Substitutions in a nanobody against bacterial heat shock protein 15

The target, bacterial heat shock protein 15: MSTSEITDDNETRIDKWLWAARFFKTRSLAAAAVKGGKVRVNGDRAKPSRLVKILDQLYIKRGDFSFDISIIAIAEKRVSARQAKLLYTETDKSIRQREKLTETIRIERKAAAQYGGRPDKQGRRNLMKLQGKV

The starting nanobody: QVQLVESGGGLVQVGGSLRLSCVVSGSISRVYTMGWYRQAPGKRREMVADIFGNGFIRYAGSVKGRFTISRDNAKKTSYLQMNNVKPEDTGVYYCRLISEGLYWGQGTQVTVSS

The site considered here comprised strand residues I6, T7, D8, L55 and T89 of the target, loop residues T3, D9, N10, I54 and I72 through A75, and helical residues Q83, L86 and L87. Both chains were numbered sequentially, without an antibody numbering scheme. All structures and outcomes were computed, and none was measured. The starting nanobody could not be placed reliably on the target.

The first mutant carried R58→Y in the binder's CDR2, and binding was predicted to worsen. A flexible, positively charged side chain gave way to a neutral aromatic one. Neither had dependable contacts to explain the difference, and the arginine was kept.

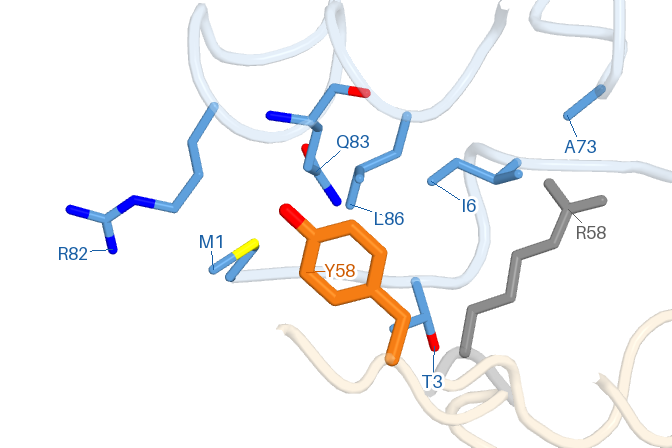
R58→Y is shown with target residues including A73, Q83 and L86, with the old side chain in gray, the new one in orange and the target's residues in blue. Throughout, dashed lines are the polar contacts of just the one model drawn; the text follows the consensus of the predictions, so the two can differ.

Judged against the best design so far, Y32→E in CDR1 together with R58→W gave diminished predicted binding. The pair made the binder more negative and put a bulky indole in CDR2. The complex remained uncertain, and the two effects could not be separated.

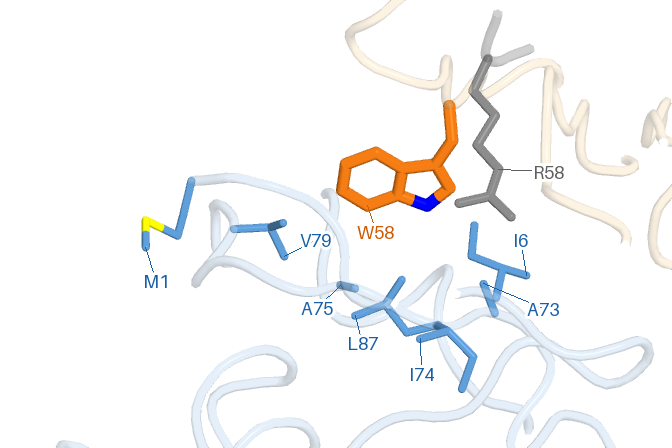
R58→W is shown with target residues including A73, I74, A75 and L87.

With N54→T and R58→H in CDR2, the binder was expected to hold the target more loosely. Both positions stayed polar, but histidine is shorter than arginine and usually uncharged. No trustworthy binding geometry emerged to show whether that mattered.

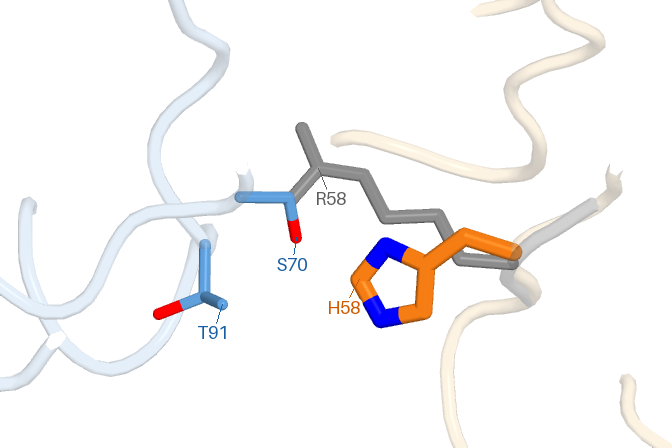
R58→H is shown with target S70 and T91, with the old binder laid onto the new pose.

Binding with N54→V and R58→I was also computed to worsen. These branched hydrocarbons cannot form side-chain hydrogen bonds and generally pay off only when buried. The model offered no reliable evidence of such burial.

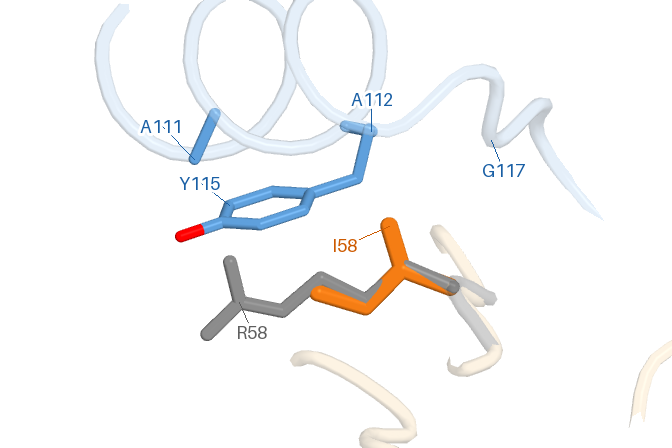
R58→I is shown with target A111, A112, Y115 and G117, with the old binder laid onto the new pose.

Relative to the best design so far, N54→Y alone reduced predicted binding. Tyrosine retained hydrogen-bonding capacity while adding a large ring to CDR2. Its partners were as uncertain as those of the asparagine, which stayed.

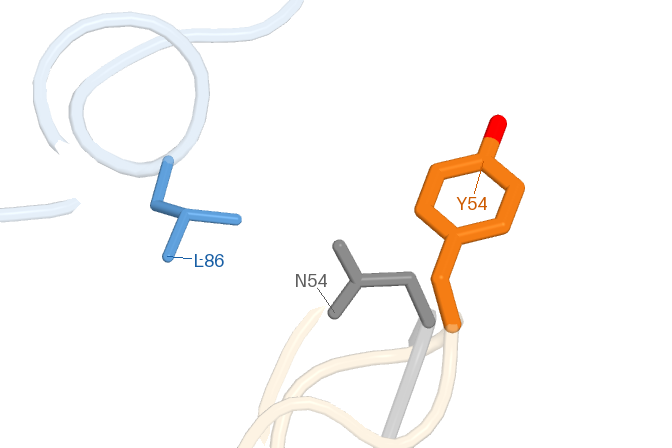
N54→Y is shown with target L86.

Once Y32→F and F52→S were introduced, the binder was predicted to bind less tightly. The first removed a hydroxyl from CDR1, and the second removed a whole ring from CDR2. Lost nonpolar surface was a possible cause, but the placement was too doubtful to confirm it.

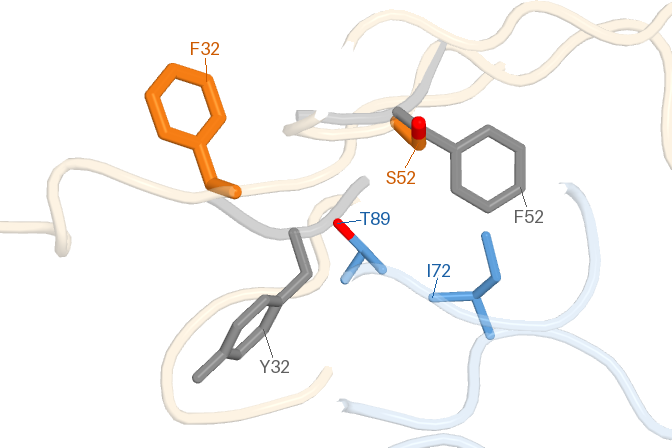
Y32→F and F52→S are shown with target I72 and T89, with the old binder laid onto the new pose.

With Y59→Q in CDR2 and L102→D in CDR3, modelled binding declined. Two largely hydrophobic side chains became polar, one of them charged. Such groups are costly to bury without partners, although no credible interface was available to test that explanation.

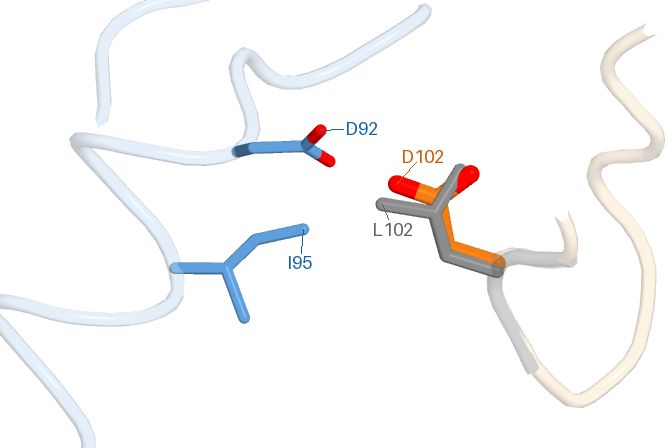
L102→D is shown with target D92 and I95, with the old binder laid onto the new pose.

Compared with the best design so far, E100→D in CDR3 conferred weaker predicted binding. This substitution preserved the negative charge and shortened its reach by one methylene group. Neither acid could be assigned a partner, so the result went unexplained.

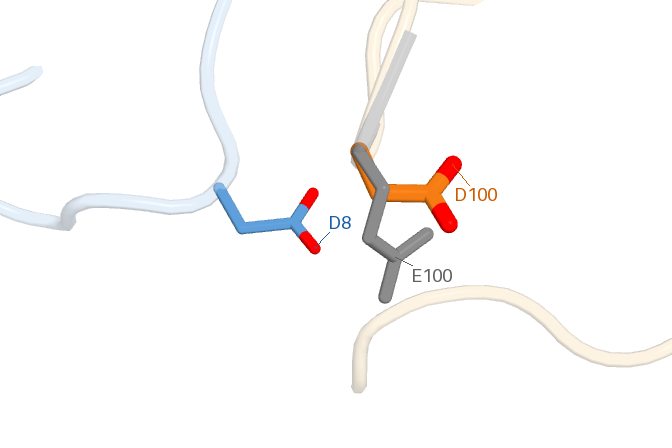
E100→D is shown with target D8, with the old binder laid onto the new pose.

Carrying F52→W, the binder was expected to grip the target less firmly. The CDR2 position remained aromatic, but the ring system grew. Extra surface helps only where there is room for it, and the unsettled complex left that question open.

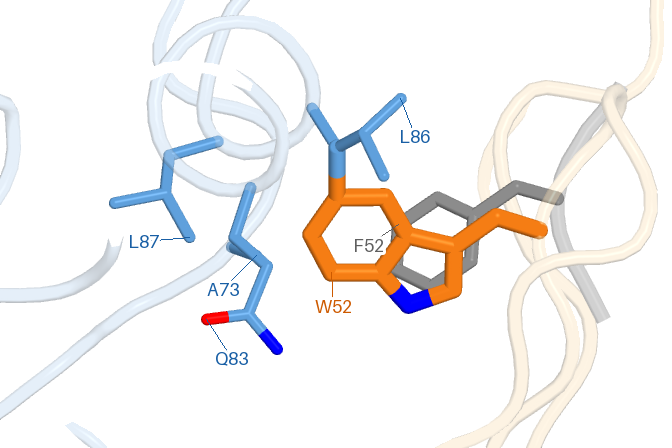
F52→W is shown with target A73, Q83, L86 and L87.

Binding with L102→Q was predicted to worsen. Here a neutral amide replaced the CDR3 leucine, with no accompanying substitution. The result suggested a preference for leucine over a polar group of similar size, though no firm contacts supported the inference.

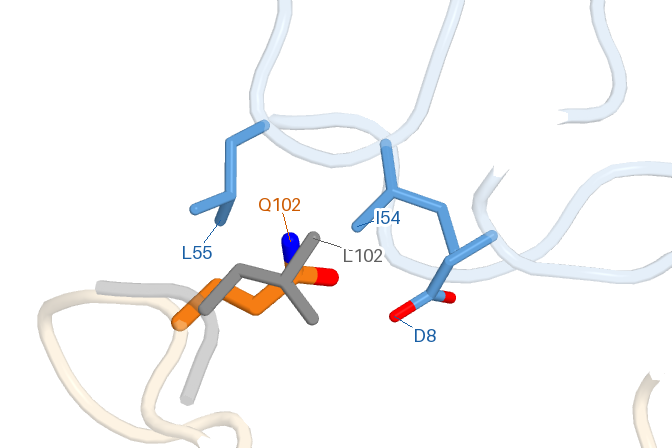
L102→Q is shown with target D8, I54 and L55.

Against the best design so far, R96→V with G101→M lowered computed binding. The pair removed a positive charge from CDR3 and gave a flexible glycine position a long side chain. The binder's location was again ambiguous, and the starting sequence remained the reference.

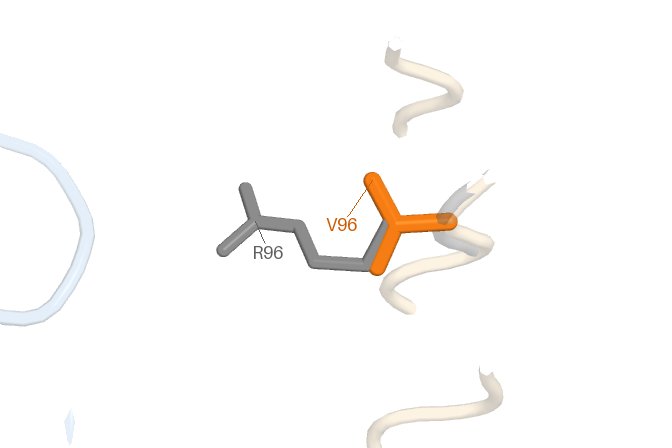
R96→V is shown with the old binder laid onto the new pose and no target residue close enough to draw.

With Y32→F and R58→A in place, the binder was predicted to bind more loosely. Both substitutions removed hydrogen-bonding groups, but the model gave no dependable contacts for either. Every mutant lacking the binder's R58 had fared worse, although only the tyrosine had been tested alone.

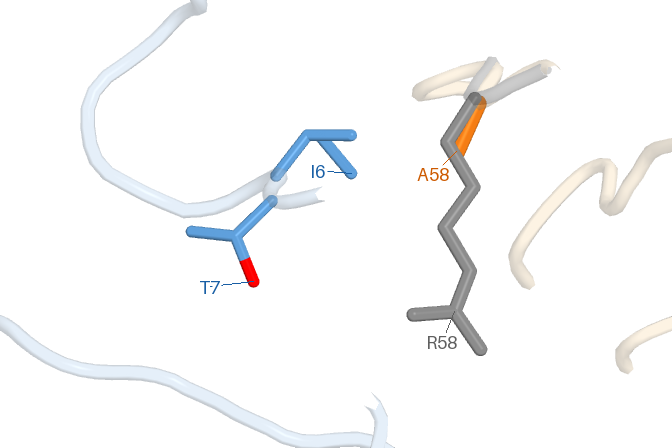
R58→A is shown with target I6 and T7, with the old binder laid onto the new pose.

Binding with I98→V in CDR3 was predicted to improve greatly. Where the isoleucine design had lacked a reliable placement, the valine now packed against target I72. Valine keeps the branched, hydrophobic character of isoleucine with one carbon fewer, so it may have let the loop sit closer to this nonpolar surface. Without trustworthy earlier contacts, a relieved clash could not be demonstrated. This mutant became the best design so far.

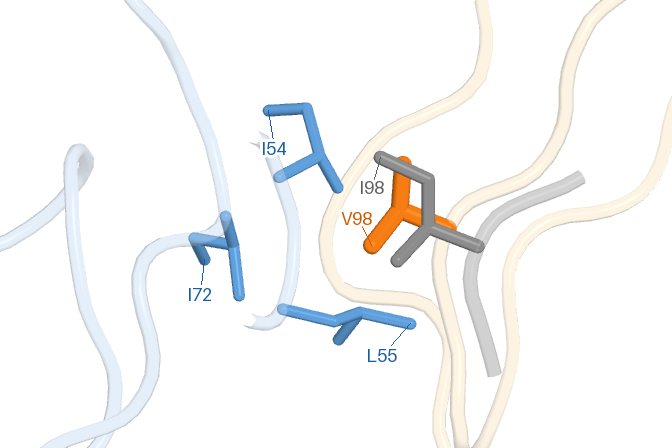
I98→V is shown with target I54, L55 and I72.

Judged against that valine-bearing design, T33→L in CDR1 conferred improved predicted binding. The threonine had only grazed target I72, whereas the leucine packed against it. A longer side chain without a hydroxyl plausibly made a better neighbor for isoleucine. The binder also shifted on the target, so the gain may not have been purely local. L33 was carried forward with V98.

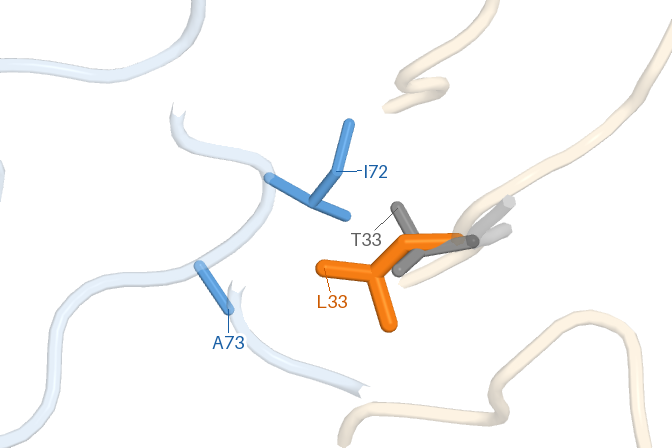
T33→L is shown with target I72 and A73.

Once R96→K and G101→H were added in CDR3, the binder was expected to bind more tightly than the best design so far. Lysine preserved the positive charge and, like arginine, only brushed target N10 and I54. Histidine made the same marginal contact with target L55 as glycine had, while the binder's L102 lost its packing against target I54. These contacts did not account for the gain, and neither substitution could be credited alone. Both were kept.

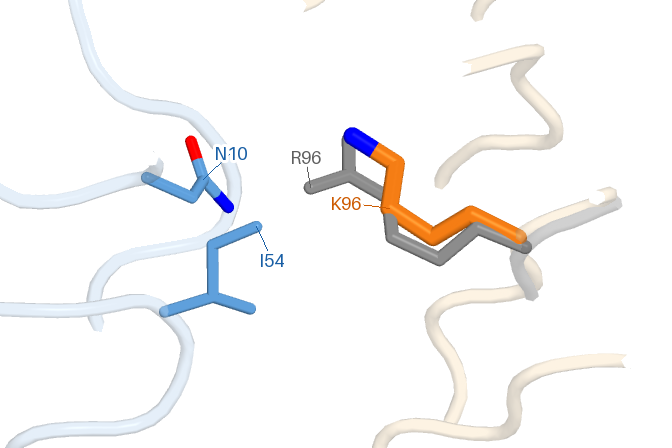
R96→K is shown with target N10 and I54.

The best design overall combined T33→L, R96→K, I98→V and G101→H. It had a confidently modelled interface and far better predicted binding than the start.

The final nanobody: QVQLVESGGGLVQVGGSLRLSCVVSGSISRVYLMGWYRQAPGKRREMVADIFGNGFIRYAGSVKGRFTISRDNAKKTSYLQMNNVKPEDTGVYYCKLVSEHLYWGQGTQVTVSS

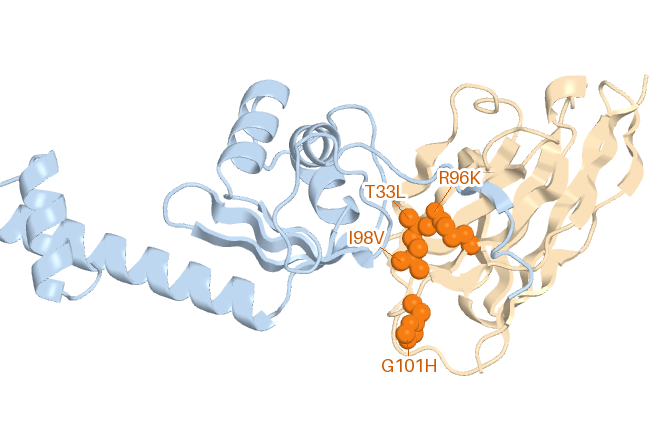
The whole final complex is shown with the target in pale blue, the binder in pale orange and the side chains that differ from the start as orange spheres.

Taken together, the predictions favored hydrophobic packing around target I72. The binder's V98 lay against target I54, L55 and I72, its L33 against I72, and its Y32 against I72 and T89. The clearest preferences were for a compact branched side chain at binder position 98 and a longer nonpolar one at position 33.

CDR2 covered a second patch, centered on target L86. The binder's F52 packed on A73 and L86, its F56 on Q83 and L86, and its N54 on L86, while its R58 formed a hydrogen bond to the backbone of target I74. The framework held the target's N-terminal segment: binder R44 formed a salt bridge with D9, Y37 hydrogen-bonded to N10, and R45 and Y94 packed on I6. F56 and these framework residues were never varied, so their roles rested on the model alone.

The predictions argued against enlarging binder F52 to tryptophan, replacing N54 or R58 with tyrosine, shortening E100 or making L102 polar, though all of these were tested before the binder had a reliable placement. What they favored was closely fitted aliphatic side chains at target I72, phenylalanines against L86, hydrogen-bonding partners for N10 and the I74 backbone, and a positive charge facing D9.